# Fitting a minibinder to pyrrolidone-carboxylate peptidase

The surface we are covering is a patch of strands and loops on pyrrolidone-carboxylate peptidase from Clostridia, with exposed hydrophobic side chains among polar and charged ones. An 89-residue minibinder lies across it, using its second and third helices. All the structures and changes in binding you will see come from computation, not experiment.

Here is the target: MNKIILLTGFEPFGGDSINPSLEIAKNLQGKDFDGFIVKALEVPVRDTKCLNVMENAIKEYQPSVIISVGLAWGRSAISLERIGINTRDYPIPDNDGQQPINQPIDPEGPAAYFSTLPIRAIVKELRDSGIPAYISNTAGTYLCNQVMYGTLNYITKNQLPIKSGFIHIPYLSSQIAQKGEIIPSLPFETLVNSIEIAIKTSIRQQEDILLIAGAVN

And our starting binder: NNLSLFSEEQQEEVEEILEDFKEELEELFEEAEEEGDEVEAMMRAVLYSMKKIHKLASKVDDPKQKQMLISLLEDQVNIQMDKMLERNQ

Predicted starting complex, target first:
Amino acid sequence: MNKIILLTGFEPFGGDSINPSLEIAKNLQGKDFDGFIVKALEVPVRDTKCLNVMENAIKEYQPSVIISVGLAWGRSAISLERIGINTRDYPIPDNDGQQPINQPIDPEGPAAYFSTLPIRAIVKELRDSGIPAYISNTAGTYLCNQVMYGTLNYITKNQLPIKSGFIHIPYLSSQIAQKGEIIPSLPFETLVNSIEIAIKTSIRQQEDILLIAGAVN
Amino acid sequence: NNLSLFSEEQQEEVEEILEDFKEELEELFEEAEEEGDEVEAMMRAVLYSMKKIHKLASKVDDPKQKQMLISLLEDQVNIQMDKMLERNQ
Repeated sequence: MNKIILLTGFEPFGGDSINPSLEIAKNLQGKDFDGFIVKALEVPVRDTKCLNVMENAIKEYQPSVIISVGLAWGRSAISLERIGINTRDYPIPDNDGQQPINQPIDPEGPAAYFSTLPIRAIVKELRDSGIPAYISNTAGTYLCNQVMYGTLNYITKNQLPIKSGFIHIPYLSSQIAQKGEIIPSLPFETLVNSIEIAIKTSIRQQEDILLIAGAVN
Repeated sequence: NNLSLFSEEQQEEVEEILEDFKEELEELFEEAEEEGDEVEAMMRAVLYSMKKIHKLASKVDDPKQKQMLISLLEDQVNIQMDKMLERNQ
């Protein structure tokens, strides 16, 4: 595998004009972390296309690490997703108008996959840097979960030595500042720094650590 | 818990949904701990739980109320997962 970090973000959806996950990925495009180069990838919010885009990028770049980032409505902290599950159960239509209900991602695949990122170590480094973070077991049933599960399924079926996982982020503060609604958010610099920490930790950490990293609320 | 997005009548319904779901999850995760392959059983339990959340939330029309209900139900899944993973350390 190449010294490449595939960093993915989603196209805008749900009426939003930007997606902070894509803005972070674009910001980090081409950055060097100890000889690993970030390759940013835009993933469509489209049921029949998102996994093909992921698979084609894996074939093209042969990355050592894949970090997929997505927006989580209503979350106030960085979420390291532990588990991607074998279902598509869309609460709203995607950008092509598709809305699968209770359908598997892979009818012959396992029920779930665990992240292969060092998620406990990442949470620790985020918290030590003053960034709120926890491990989530609920990546949802929309495109974020589909990308997480589908990427891990592809890696596993093809026996690729690639570490992969999913990070949910809150809204970007600047995108909601004028809305007059109280929506949890973080500033762009903090979101970018969070993903930089995840990259550095994923390169450095061969195995994850023991840490109680769930939410305590 | 910010139940203020729900009317007082709706709050009673939401609290009942949350309590029933919590009880169902406790049984589900206790059964998973007793399986020969605990990890596989846990993965199936999370899959089942998330499908159940979506089914419950689909009955709520208001997008903000729907998001809040999903978040409250997800909190319970996370509580059960954290308990199970800590017991097995």

Each step mutates the template, the best binder so far, and is judged against it.

## 1. E40L+L47N+E74S+D82E

We begin with binder L47, which rests on target I85, T87 and A111. Binder E40 grazes target A111, E74 meets target T138, and D82 forms a salt bridge with target R82.

The variant is a far poorer predicted binder. N47 keeps I85 and hydrogen-bonds to T87, but loses A111. L40 makes no lasting contact, while S74 and E82 keep their partners. Putting an amide on a largely nonpolar patch is a plausible cost, though four mutations share the blame.

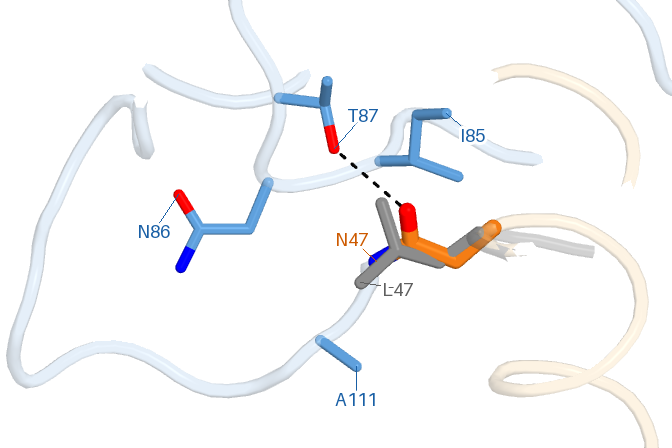
Binder L47N beside target I85, N86, T87 and A111, with the old side chain gray, the new one orange and the target blue. Here and below, any dashes link polar atoms that lie close in one sampled model; the text counts only contacts that most of the models share.

## 2. L47V+N78T+M81N+E86V

Along with L47, we change binder N78, which hydrogen-bonds to target N137 and T138. Binder M81 leans on N137, and E86 on target I212.

These mutations are predicted to destabilize the complex severely. The binder cannot be placed reliably, so we have no new contacts to read. Valine and threonine may simply be too short to reach the old partners.

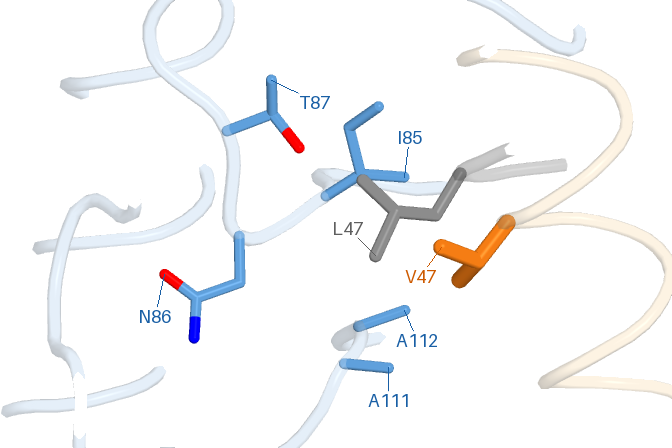
Binder L47V with target I85, N86, T87, A111 and A112.

## 3. M81R+E86R

Now two arginines replace the binder residues that touch target N137 and I212.

In silico, the pair underperforms badly, again without a trustworthy placement. Added bulk and positive charge near target R82 could be responsible, but that is a guess.

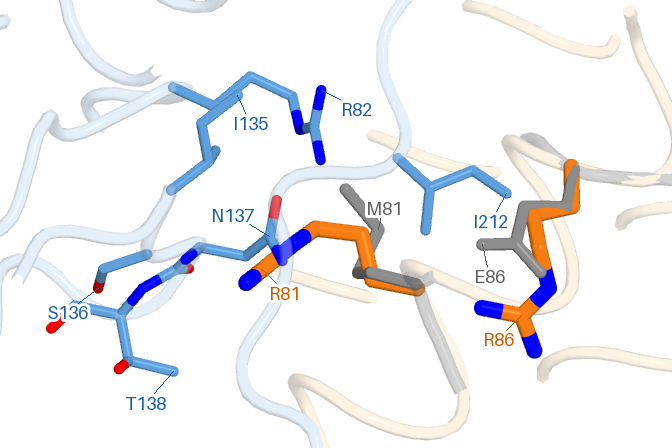
Binder M81R+E86R, laid onto the template's pose, with target R82, N137, I212 and their neighbors.

## 4. M50L+L85Q

Binder M50 nestles among target I85, T138, G140 and T141, while binder L85 lies against target R82.

We get a much poorer predicted binder whose position is uncertain. Branched leucine may not fit where flexible methionine does, although the glutamine could also contribute.

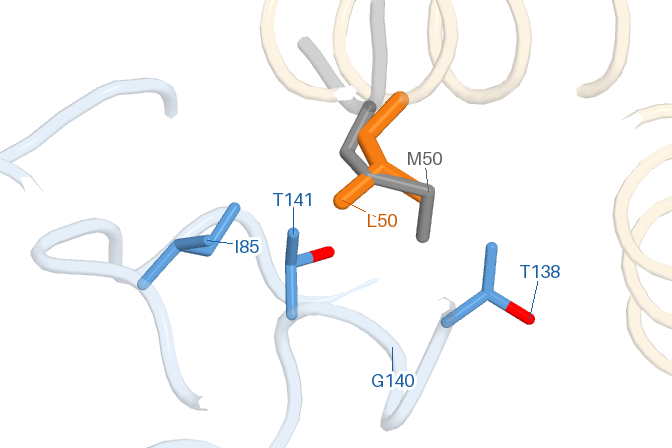
Binder M50L among target I85, T138, G140 and T141.

## 5. R44E+V60I+Q67M+E86A

Here binder R44 brushes target A111, V60 has no regular partner, Q67 touches target W73, and E86 touches target I212.

Predicted binding is essentially unchanged, so the template stays. E44 settles against A111, M67 keeps W73, and neither I60 nor A86 engages the target. The I212 contact therefore looks dispensable.

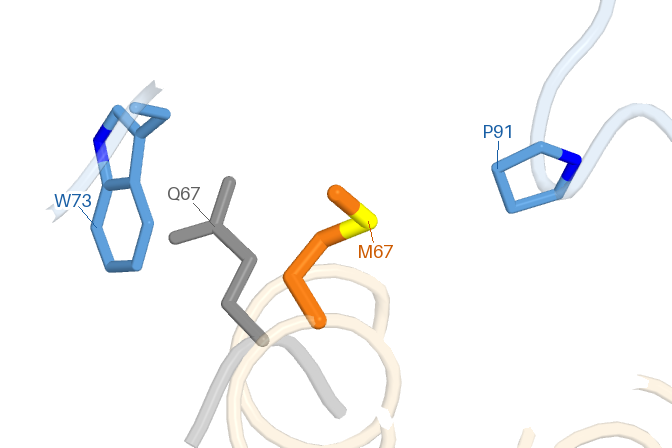
Binder Q67M near target W73 and P91.

## 6. M50S+K51N+H54N+M81T

We return to M50 and M81, adding binder K51, which touches target N102, and H54, which hydrogen-bonds to target D89 and meets P91.

The predicted destabilization is large, and the binder shifts. S50 only skims target I85 and T141, N51 scarcely reaches the target, and binder L47 loses target T87 and A111. N54 hydrogen-bonds to target D89 and T141, and T81 to N137, but these bonds apparently cannot replace the lost nonpolar contact.

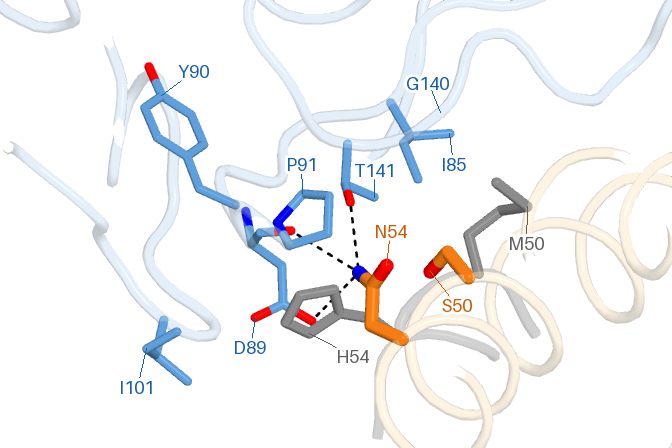
Binder M50S+H54N with target I85, D89, P91, T141 and nearby residues.

## 7. E74P+M81F+D82E+E86N

All these mutations fall on the binder's third helix, at residues touching target T138, N137, R82 and I212, respectively.

The variant underperforms by a wide margin in silico, and no dependable arrangement emerges. Proline tends to disrupt helices, and phenylalanine may crowd N137, but we cannot separate these effects.

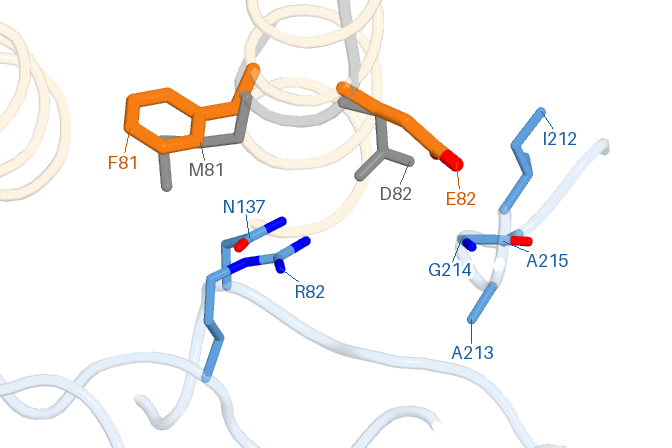
Binder M81F+D82E, laid onto the template's pose, with target R82, N137 and I212 through A215.

## 8. M43K+Q67F

Next, consider binder M43, which lies on target A112 and F114, and Q67, beside target W73.

This is a better predicted binder, and it becomes the template. K43 keeps both partners and adds target I83, presumably through its long hydrocarbon stem. F67 lies against target P91 and I92, a nonpolar surface suited to a ring. Binder K66 gains a hydrogen bond to the P91 backbone and H54 gains one to target T141, while the salt bridge to target R82 drops out. Either mutation, or both, could explain the gain.

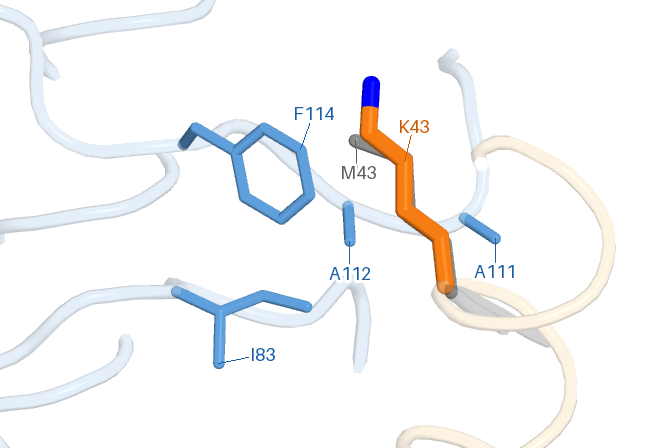
Binder M43K with target I83, A111, A112 and F114.

## 9. M50W+K66Q

On the new template, we enlarge M50 in its niche by target G140, and replace K66, the partner of the target's P91 backbone.

The complex is predicted to be strongly destabilized. W50 touches the same residues as methionine, whereas Q66 loses hold of the target. Touching need not mean fitting, so the bulky ring may be strained, but the missing hydrogen bond could matter too.

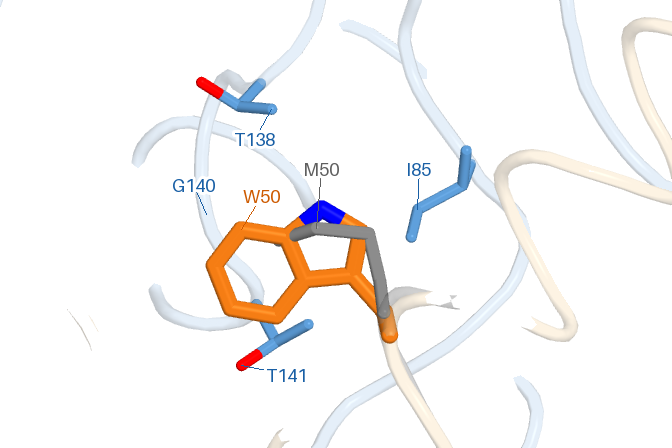
Binder M50W among target I85, T138, G140 and T141.

## 10. L47S+V77T

In this template, binder L47 covers target I85, N86, T87 and A111, and V77 meets target T138.

The result is a far poorer predicted binder. T77 keeps T138 and binder D82 regains target R82, but S47 retains only I85. As with asparagine and valine, a smaller side chain at 47 probably leaves this patch underfilled.

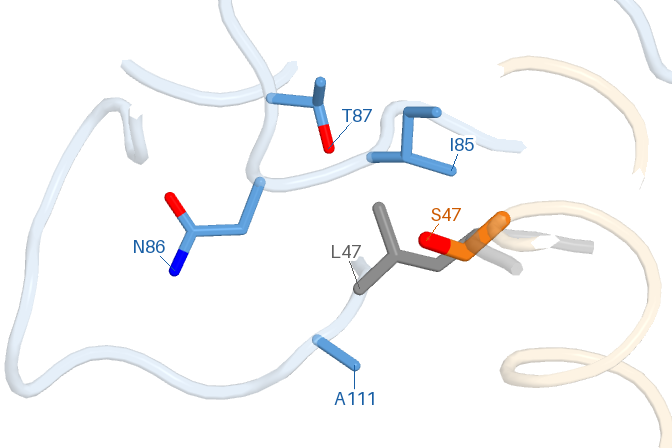
Binder L47S with target I85, N86, T87 and A111.

## 11. M42F+H54M+S71H+M81A

Binder M42 touches target F114, H54 sits against target D89, P91 and T141, S71 has no stable partner, and M81 leans on target N137.

Together, these mutations outperform the template in silico, and we carry them all forward. F42 spans target I83 and F114. M54 keeps histidine's neighbors without its hydrogen bond, and H71 grazes target G74. A81 still touches N137, while binder D82 now pairs with target R82 and hydrogen-bonds to N137. Better nonpolar coverage and more room for D82 are plausible reasons, though no mutation is tested alone.

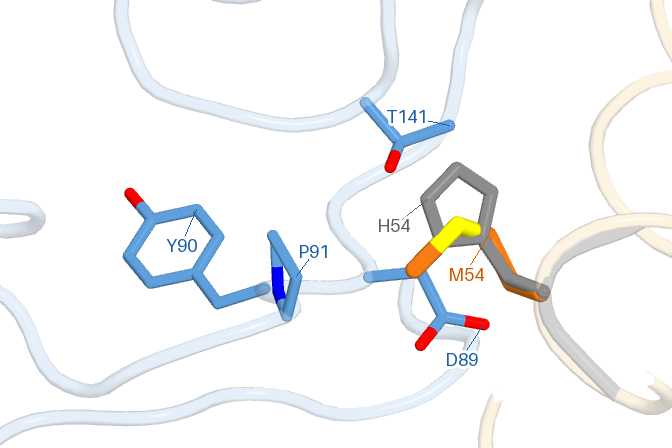
Binder H54M with target D89, Y90, P91 and T141.

## 12. L5Y+V46I

Binder L5 lies in a loop with no consistent target contact, and V46 rests on target I83.

The variant performs about equally in silico, and we keep the template. Y5 reaches target W73, and I46 stays on I83. Evidently an extra contact need not bring a predicted gain.

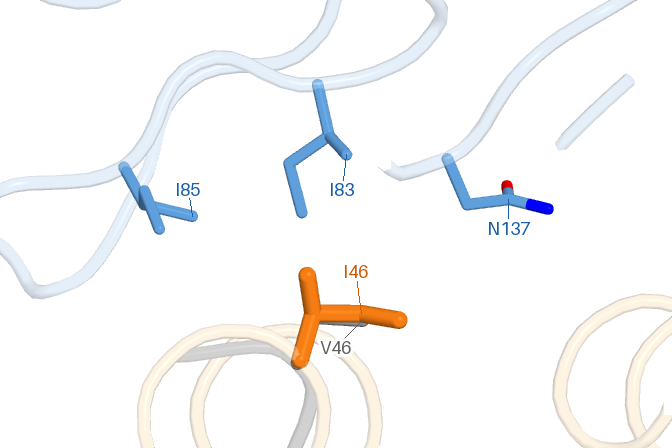
Binder V46I with target I83, I85 and N137.

## 13. K43I+L47M+H71N+L85Y

We revisit binder K43, on target I83, A112 and F114, and L47, on target I85, T87 and A111. Binder H71 skims target G74, and L85 meets target R82.

The complex is predicted to be about as stable as before, so the template stands. I43 trades I83 for A111, M47 keeps I85 and A111, N71 hydrogen-bonds to the target's W73 backbone, and Y85 stays on R82. This suggests that 43 needs no charge and that 47 accepts another sizable hydrophobe.

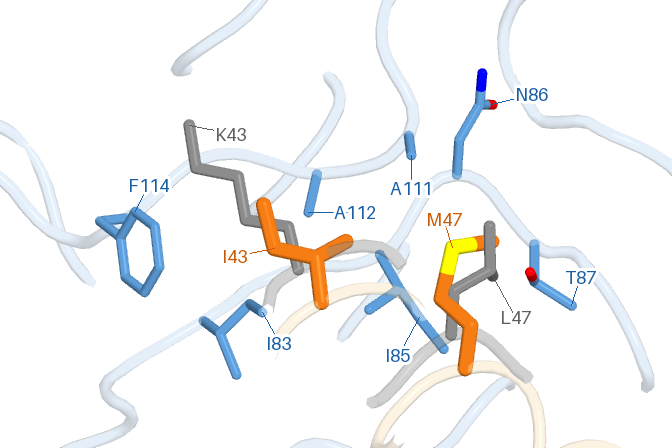
Binder K43I+L47M with target I83, I85, T87, A111, F114 and their neighbors.

## 14. V14A+V39E

Binder V14, in the first helix, makes no persistent target contact, while V39 touches target F114.

Predicted binding holds about level, and neither mutation is kept. A14 stays clear of the target, and E39 keeps F114 and reaches target I212. Perhaps this edge is exposed enough to accommodate a charge.

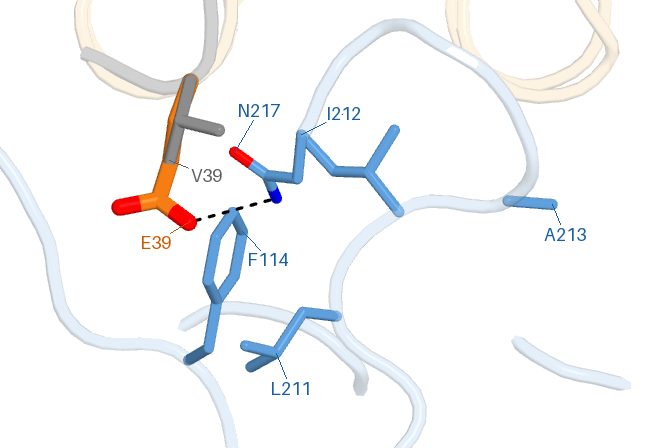
Binder V39E with target F114, L211, I212, A213 and N217.

## 15. E38I+M54R+A81N+Q89D

Binder M54 lies on target D89, P91 and T141, and A81 on target N137. Binder E38 has no settled partner, and Q89 brushes target R120.

This variant underperforms heavily in silico. R54 gains a salt bridge with target D89 and hydrogen bonds to the nearby backbone, while the binder's I38 and D89 make no lasting contact. N81 still touches N137, but binder D82 loses both target R82 and N137. Crowding at 81, or the cost of partly burying arginine, may outweigh the new bonds.

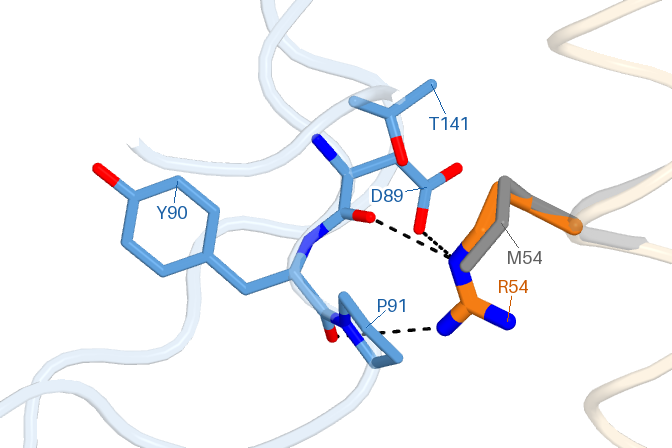
Binder M54R with target D89, Y90, P91 and T141.

## What this target wants

Our best design comes from step 11 and carries M42F+M43K+H54M+Q67F+S71H+M81A. It is a better predicted binder than the start, with a confidently modelled interface.

Its sequence is: NNLSLFSEEQQEEVEEILEDFKEELEELFEEAEEEGDEVEAFKRAVLYSMKKIMKLASKVDDPKQKFMLIHLLEDQVNIQADKMLERNQ

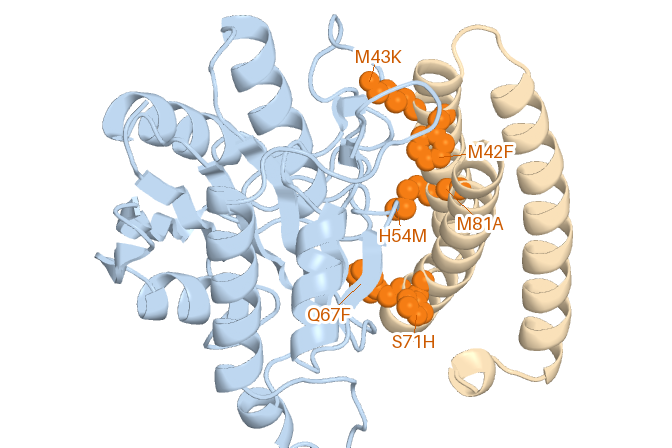
The final complex, with the target pale blue, the binder pale orange and side chains that differ from the start as orange spheres.

Since mutations always came in groups, preferences at single positions remain inferences. On the binder's second helix, the predictions favor a largely nonpolar face. F42, V46 and the stem of K43 cover the area around target I83 and F114. Leucine or methionine at 47 covers target I85 and A111, methionine at 50 fills the niche by G140, and methionine at 54 lies against P91.

On the third helix, they favor an aromatic ring at 67 against target W73, P91 and I92, with K66 reaching the P91 backbone. They also favor little alanine at 81, flanked by N78 bonding to target N137 and T138 and D82 pairing with target R82.

The predictions argue against small or polar residues at binder position 47, leucine, serine or tryptophan at 50, asparagine or arginine at 54, and bulky or polar substitutions at 81. Across these models, a snug nonpolar fit seems to count for more than an added hydrogen bond or salt bridge.